# Changing a minibinder against the bacterial ribonuclease VapC

Target sequence: MSFVLDASVVVAWLLDDEDDPVARAVLERLASEAALVPQAWHVEVRSALLGAERRGRLQPAQADDCLGRARELPVQTDSSPDLDRAFALARARRLSVYDALYLELALRTGTPLATLDRALTGAARAESVGLVRGSTSPDSA

Starting minibinder: MKEKIIKLLKEAKNPGMLSLAFKYIIKYINLKKSGKLTDEKFEKLKKEFKEELKKRKKKKKKKKKQ

Co-folded model of the target and the binder:
């Protein structure tokens, strides 16, 4: 069992101490499921940590600690993205190409996507990609 | 032990506890991955988590008084 892990979830784990129900549900899944990421995920996590340091949200030692924790997260990195499909998805769903890489990976592997990004969530629904949900009941009509 | 770690993470439900939950799930996964996860090490992990949780709750109470 696996799921595609957006960098936004990891940033929430590392930087924001808000109790987001989606971010928490993803943590619970990590106990038994593998996290899949595009190669860009590694860059995005590092970019977010460095940005937080530059804005003064993190001291350099804190950013180093956060990076160490992110590096210990057991992710499986996809090496074979369909970049033309990612480009078409980005165009159709008005995503960045970087965001579309997550959607392409989820579609190609038939796995749900874990994200806190509203635009990526909407695109996943439009493409019928499953989403990792919070602990609330799926009680909708 | 999977059910036990999920139950433990739920004890850190309050705002400001997500990073603590993340810290301890990573410790659990690494013990499991290395084949070194024992009942003794899991109980030690649980004790450490609960101690950190208490410290964060005390720190939040002090901030509310400012």
């Amino acid at each position: 069992m696996s799921f595609v892990l957006d960098a936004s979830v990891v940033v929430a784990w590392l930087l924001d101490d808000e109790d987001d129900p989606v971010a928490r549900a993803v943590l619970e899944r990590l106990a038994s499921e593998a996290a899949l990421v595009p190669q860009a995920w590694h860059v995005e996590v590092r970019s977010a940590l460095l940005g937080a340091e530059r804005r003064g949200r993190l001291q350099p030692a804190q950013a180093d600690d956060c990076l160490g924790r992110a590096r210990e997260l057991p992710v499986q990195t996809d090496s074979s993205p369909d970049l033309d499909r990612a480009f078409a998805l980005a165009r159709a769903r008005r995503l960045s190409v970087y965001d579309a890489l997550y959607l392409e990976l989820a579609l190609r592997t038939g796995t749900p996507l874990a994200t806190l990004d509203r635009a990526l969530t909407g695109a996943a629904r439009a493409e019928s990609v499953g989403l990792v949900r919070g602990s609330t009941s799926p009680d909708s009509a | 032990m999977k059910e036990k770690i999920i139950k433990l993470l739920k004890e850190a439900k309050n705002p400001g506890m997500l990073s603590l939950a993340f810290k301890y799930i990573i410790k659990y996964i690494n013990l499991k991955k290395s084949g070194k996860l024992t009942d003794e090490k899991f109980e030690k992990l649980k004790k450490e988590f609960k101690e950190e949780l208490k410290k964060r709750k005390k720190k939040k109470k002090k901030k509310k008084k400012q």

Every structure and binding outcome described here is a computational prediction rather than a measurement.

## 1. Lys10Ala/Ser19Ile/Phe22Ile/Tyr28Ile

This mutant is less likely to bind, by the model, than the starting design, which serves as the template. In the template, Phe22 on the binder's second helix rests against target Trp13, Leu14, Leu27 and Arg69. Isoleucine may cover that largely nonpolar patch less well, but the mutant has no reliable pose and any of its changes could contribute.

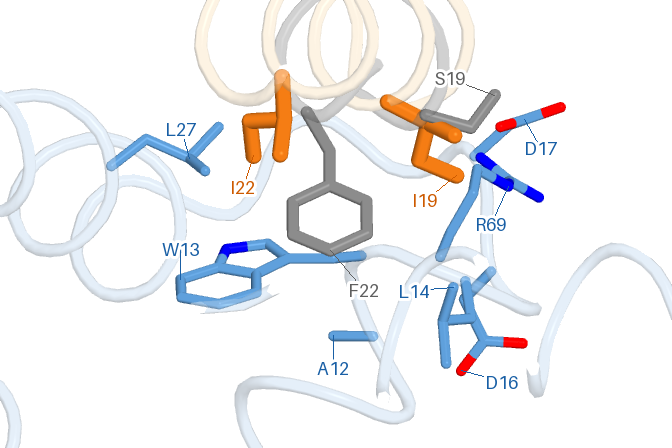
Phe22Ile and Ser19Ile laid onto the template's pose near target Trp13, Leu14 and Arg69, with old side chains gray, new ones orange and target residues blue. Dashes in these pictures mark polar contacts in a single prediction; the description keeps to bonds found in a majority of the models.

## 2. Leu9Phe/Phe22Tyr/Ile26Lys/Tyr28His

The model rates this combination less likely to bind and cannot place it with confidence. Tyr22 adds a hydroxyl to a ring that lay among nonpolar groups, while Lys26 puts a charge where isoleucine met target Glu72 and Leu73. Burying polar groups is costly, which may explain the loss.

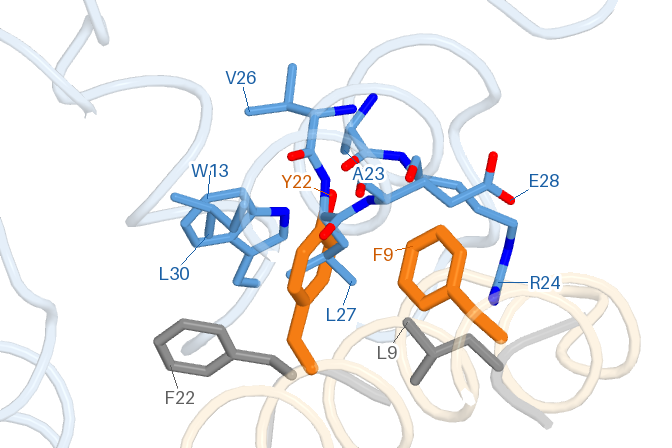
Phe22Tyr and Leu9Phe laid onto the template's pose near target Trp13, Arg24 and Leu27.

## 3. Ala12Gln/Gly16Ala/Leu18Phe/Asn30Leu

Predicted binding becomes less likely, and the pose is uncertain. The template's Leu18 sits against target Trp13 and Arg24, where a rigid ring might fit poorly. Leucine at binder position 30 also cannot make asparagine's side-chain hydrogen bond to target Glu72. Neither effect is tested alone.

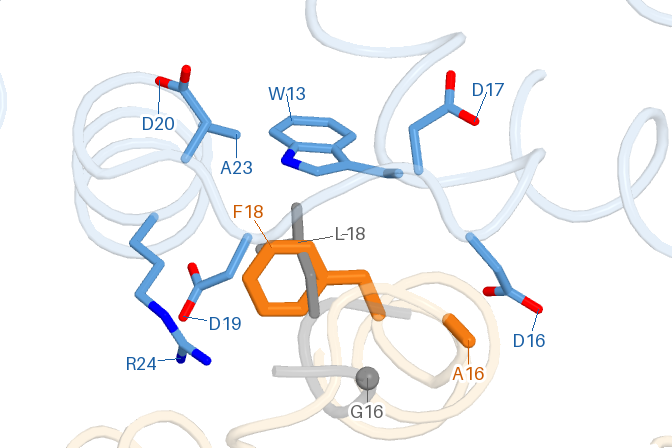
Leu18Phe and Gly16Ala near target Trp13, Asp17 and Arg24.

## 4. Lys32Leu

The modelled likelihood of binding stays about the same, so the change is not kept. Either side chain at this second-helix position only grazes target Ala31, leaving leucine little to bury. Elsewhere, binder Asn30 gains a hydrogen bond to the backbone of target Glu72, and binder Ile29 loses contact with target Pro74.

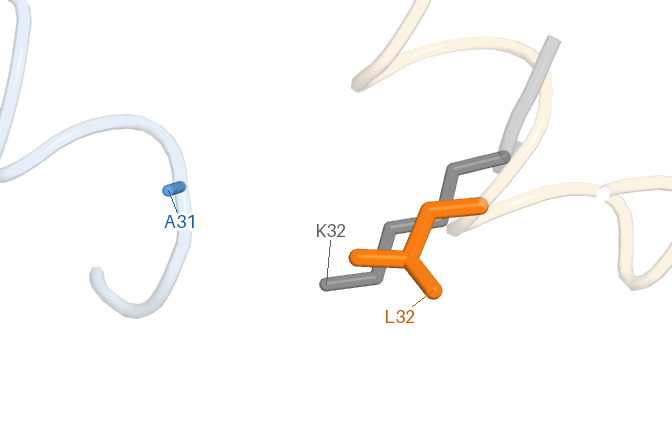
Lys32Leu beside target Ala31.

## 5. Ile6Val/Gly16Ala/Ala21Leu/Asn30Lys

By the model, this mutant is about as likely to bind as the template, which stays. The changes include the binder's loop residue Gly16, whose backbone bonded to that of target Asp17, and Asn30, the partner of target Glu72. With no dependable pose, we cannot tell whether they are harmless or offset one another.

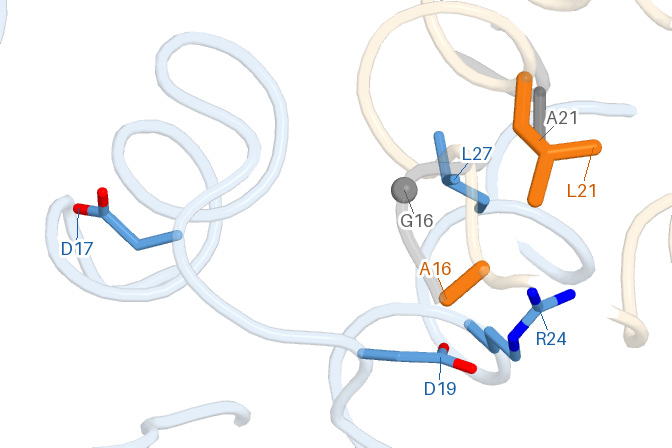
Gly16Ala and Ala21Leu near target Asp17, Arg24 and Leu27.

## 6. Lys10His/Gly16Met/Ala21Glu/Phe22Leu

The prediction shifts toward less likely binding, with no settled pose. Leucine keeps binder position 22 nonpolar but gives up the broad ring that reached from target Trp13 to Arg69. Glu21 also brings a charge near target Leu27. Either could be responsible.

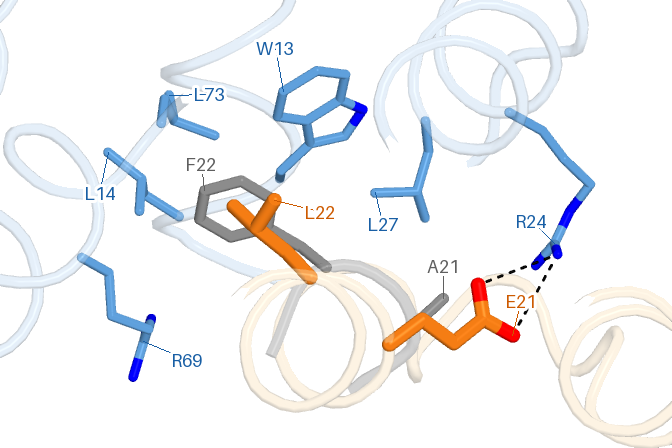
Phe22Leu and Ala21Glu near target Trp13, Arg24 and Leu27.

## 7. Lys2Arg

This change leaves the predicted chance of binding essentially level and is dropped. At the start of the binder's first helix, lysine lay against target Ala31 and Ser32, whereas arginine forms a salt bridge with target Glu28. Binder Ile29 meanwhile loses target Pro74. A new salt bridge need not bring a net gain.

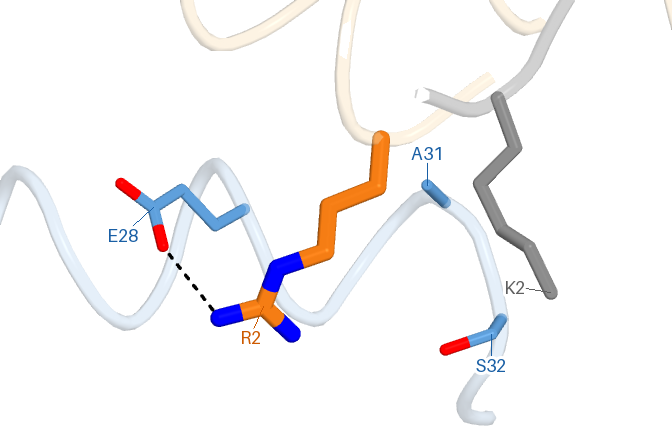
Lys2Arg near target Glu28, Ala31 and Ser32.

## 8. Ile26Val

The model finds this mutant more likely to bind, and it becomes the template. Valine still touches target Glu72 and Leu73, and binder Asn30 gains a hydrogen bond to the Glu72 backbone. The shorter side chain may let the second helix settle more comfortably. That bond also appeared with Lys32Leu, without benefit, so it is probably not the whole explanation.

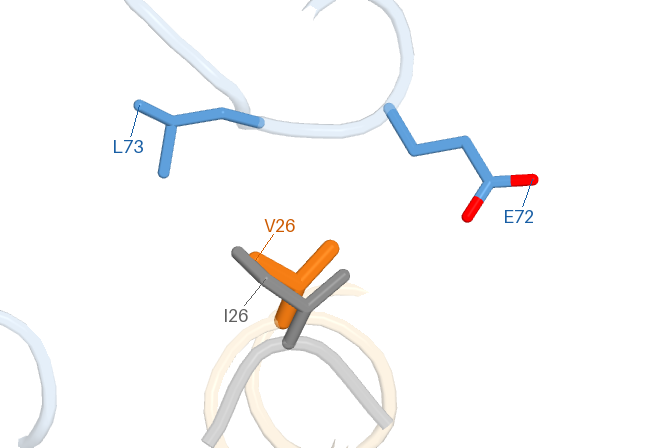
Ile26Val against target Glu72 and Leu73.

## 9. Lys10Arg/Leu18Met/Ile29Val/Lys33Ile

Binding is again more likely by the model, and all of these changes are carried forward. On the first helix, Arg10 lies along target Glu28 and forms a salt bridge with it, where lysine hardly made contact. Flexible Met18 keeps target Trp13 and trades Arg24 and Leu27 for Asp19 and Ala23.

Binder Val29 loses target Leu30 but retains Pro74, whose ring now meets nonpolar Ile33 in place of lysine. The credit belongs to the set.

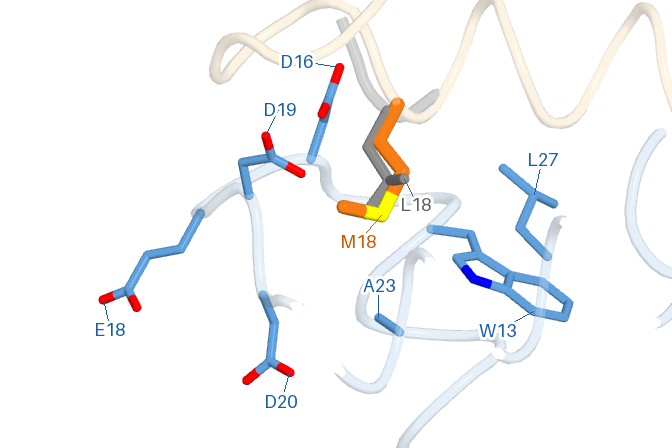
Leu18Met among target Trp13, Asp19, Ala23 and Leu27.

## 10. Val29Ile

This reversal makes no real difference to the predicted likelihood of binding, so valine stays. Isoleucine regains target Leu30 while keeping Pro74. Either branched side chain seems adequate, suggesting that the previous gain came from the other changes.

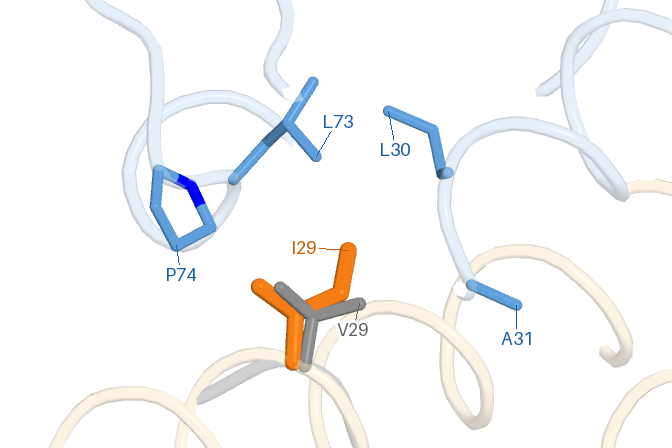
Val29Ile near target Leu30 and Pro74.

## 11. Lys2Tyr/Lys13Pro/Ala21Leu/Ile25Gly

The mutant is far less likely to bind, according to the model, which finds no convincing pose. Glycine removes the side chain with which binder Ile25 covered target Leu27, Leu30 and Ala31. Glycine and proline also tend to destabilize helices, so both the interface and the binder's fold may suffer.

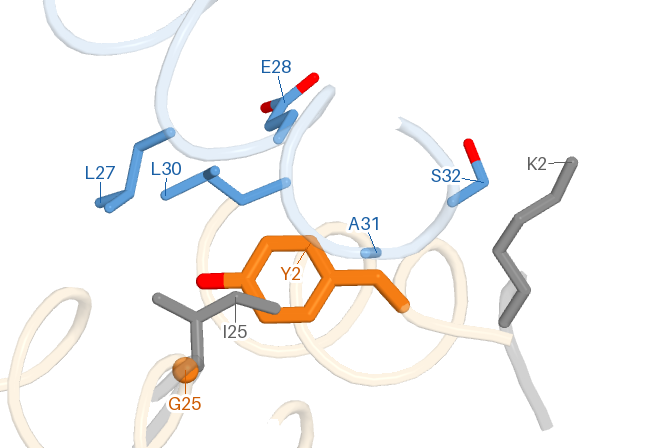
Lys2Tyr and Ile25Gly laid onto the template's pose near target Leu27, Leu30, Ala31 and Ser32.

## 12. Leu9Phe/Arg10Tyr/Phe22Lys/Val26Ile

Here the model makes binding much less likely and leaves the pose unresolved. Tyr10 cannot form the salt bridge to target Glu28, and Lys22 brings a positive charge to a nonpolar patch bordered by target Arg69. Ile26 also undoes an earlier gain. All are plausible contributors.

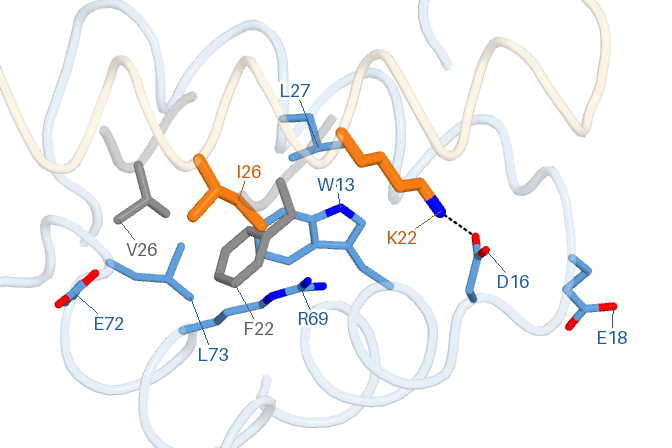
Phe22Lys and Val26Ile near target Trp13, Arg69, Glu72 and Leu73.

## 13. Asn14Asp

With this change the design is more likely to bind, by the model, and becomes the template. Asn14, on the binder's first helix, only brushed target Asp19, and aspartate makes no lasting contact with the target. The contacts do not explain the improvement.

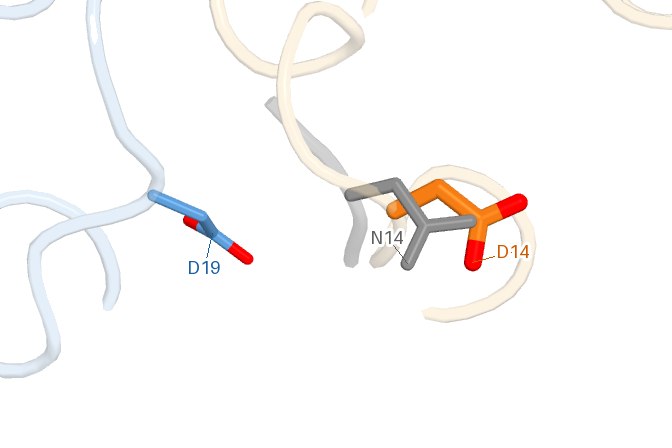
Asn14Asp near target Asp19.

## 14. Met17Phe

The computed chance of binding falls sharply. Both side chains at this binder loop position scarcely reach target Asp16. Nearby, binder Ser19 stops resting on Asp16 and gains a backbone hydrogen bond to target Arg69. That hints at a local shift but hardly accounts for so large a loss.

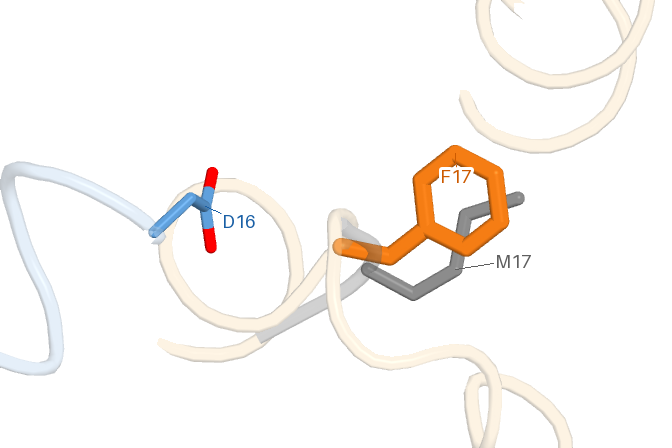
Met17Phe beside target Asp16.

## 15. Lys13Arg/Ser19Ala/Val26Ile/Tyr28Asn

The model judges this mutant far less likely to bind and offers no trustworthy pose. Binder Ser19 was hydrogen-bonded to target Asp16 through both backbone and side chain, and alanine lacks the hydroxyl. The return of Ile26 and the loss of the Tyr28 ring beside target Ala31 may add to the cost.

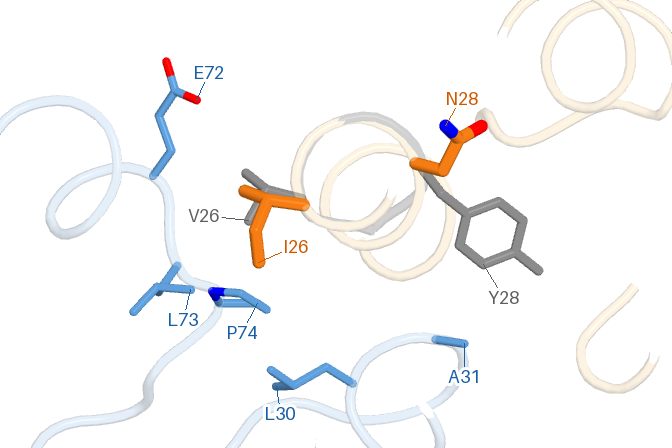
Val26Ile and Tyr28Asn near target Ala31, Glu72 and Leu73.

## 16. Ile6Leu/Leu9Ala/Lys13Met/Met17Phe

Together these changes make binding more likely in the model, giving a new template. On the first helix, Leu6 keeps target Glu28 and Ala31, while Ala9 gives up a backbone hydrogen bond to target Arg24. Met13 now makes such a bond and lies against Arg24 and Glu28, whose carbon stems may suit an uncharged chain. Binder Asp14 also gains a salt bridge to Arg24.

Phe17 still barely reaches target Asp16. It was very costly alone, so its effect appears to depend on the surrounding changes.

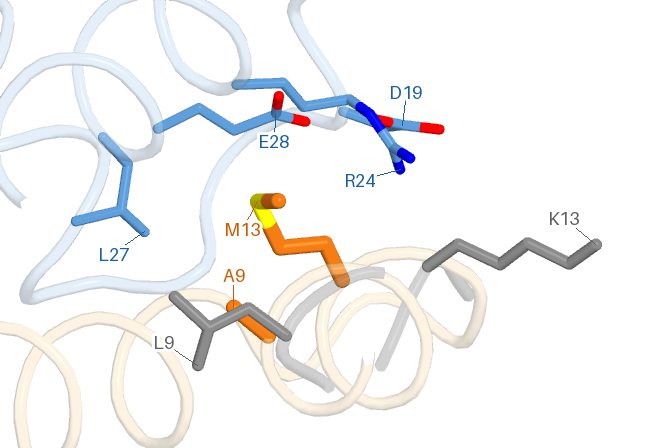
Lys13Met and Leu9Ala near target Arg24, Leu27 and Glu28.

## 17. Met13Arg/Phe17Leu/Ile33Leu/Lys59Glu

This mutant comes out less likely to bind in the prediction. Arg13 keeps the backbone bond to target Arg24 but loses methionine's packing, and binder Asp14 loses its salt bridge. A positive charge beside Arg24 may be unwelcome. Binder Ser19 also loses contacts with target Trp13 and Leu14, and Leu17's new backbone bond to target Asp16 apparently does not compensate. Leu33 still meets target Pro74, while position 59, on the third helix, stays off the interface.

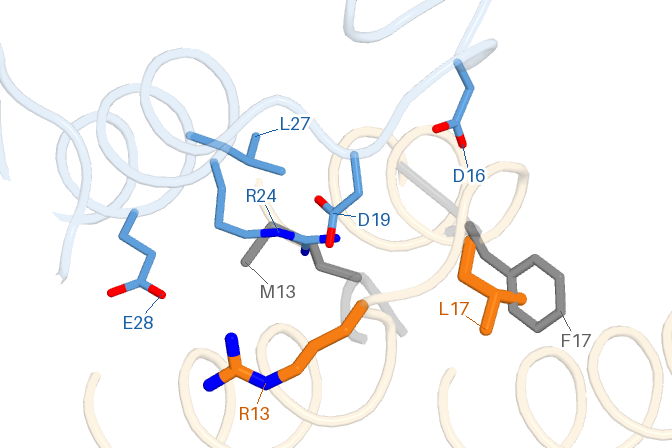
Met13Arg and Phe17Leu near target Asp16, Arg24 and Glu28.

## 18. Arg10Glu/Met18Leu/Phe22Leu/Ile25Leu

Binding is predicted to be far less likely, and no clear pose emerges. Glu10 would face target Glu28 with a like charge where arginine made a salt bridge. The leucines preserve hydrophobicity but reshape the binder face that covers target Trp13 and Leu27. Repulsion and poorer fit cannot be separated here.

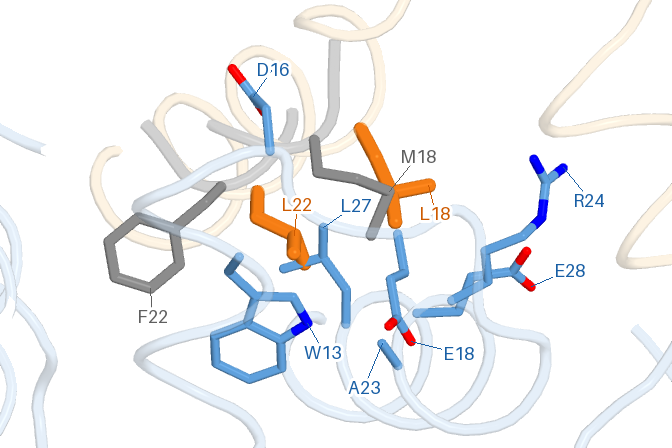
Phe22Leu and Met18Leu laid onto the template's pose near target Trp13, Ala23 and Leu27.

## 19. Arg10Val/Ala21Ile/Phe22Leu/Lys23Glu

By the model, this mutant is much less likely to bind, and its pose is undetermined. Glu23 could in principle relieve the like-charge pairing of binder Lys23 with target Arg69. Any such benefit seems outweighed, perhaps by losing Arg10's salt bridge and the Phe22 ring.

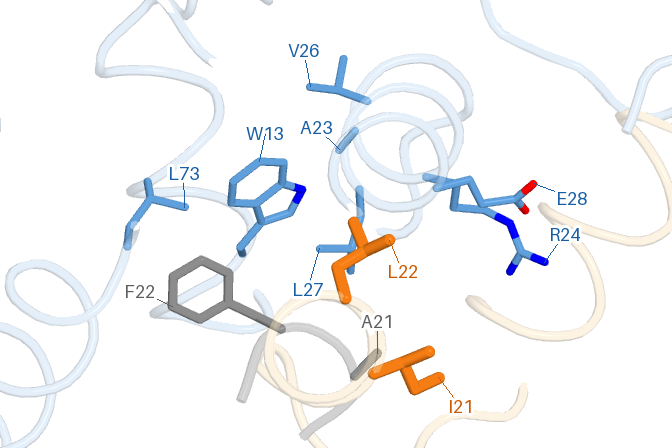
Phe22Leu and Ala21Ile laid onto the template's pose near target Trp13, Arg24 and Leu27.

## What VapC wants from a binder

The best design is mutant 16, which also carries the changes from mutants 8, 9 and 13. By the model it is far more likely to bind than the starting design, and its interface is confidently predicted.

Final sequence: MKEKILKLAREAMDPGFMSLAFKYIVKYVNLKISGKLTDEKFEKLKKEFKEELKKRKKKKKKKKKQ

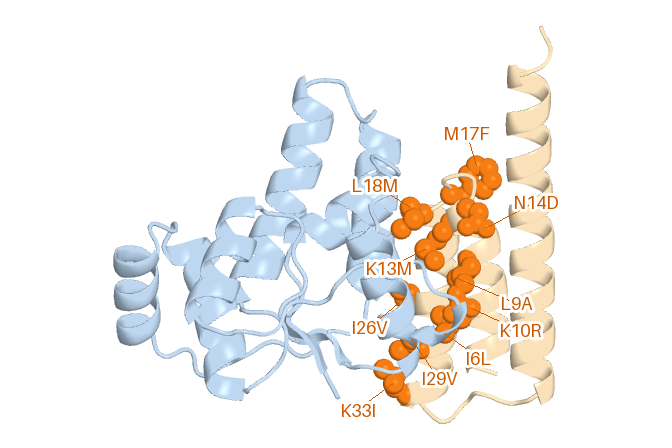
The final complex, with the target pale blue, the binder pale orange and side chains that differ from the start as orange spheres.

The predictions favor a nonpolar second helix over target Trp13, Leu14, Leu27 and Leu73, with Phe22 at its center and flexible Met18 and branched Ile25 on either side. Every mutant replacing Phe22 or Ile25 fares worse, though each also carries other changes. Further along, valine is favored over isoleucine at binder position 26, either serves at 29, and Ile33 covers target Pro74.

Around this patch, the favored design matches the target's polar groups. Binder Arg10 pairs with target Glu28, and binder Asp14 with target Arg24, with uncharged Met13 lying against both target residues. Binder Ser19 hydrogen-bonds to target Asp16, and binder Asn30 to the backbone of target Glu72.

The predictions argue, mostly from combined changes, against charge in the nonpolar patch, an acid facing target Glu28, and glycine or proline within the binding helices. The changes tried alone at binder positions 2 and 32 offer no predicted gain. Position 17 calls for caution, since phenylalanine there is very costly alone and is tolerated only alongside changes to the first helix.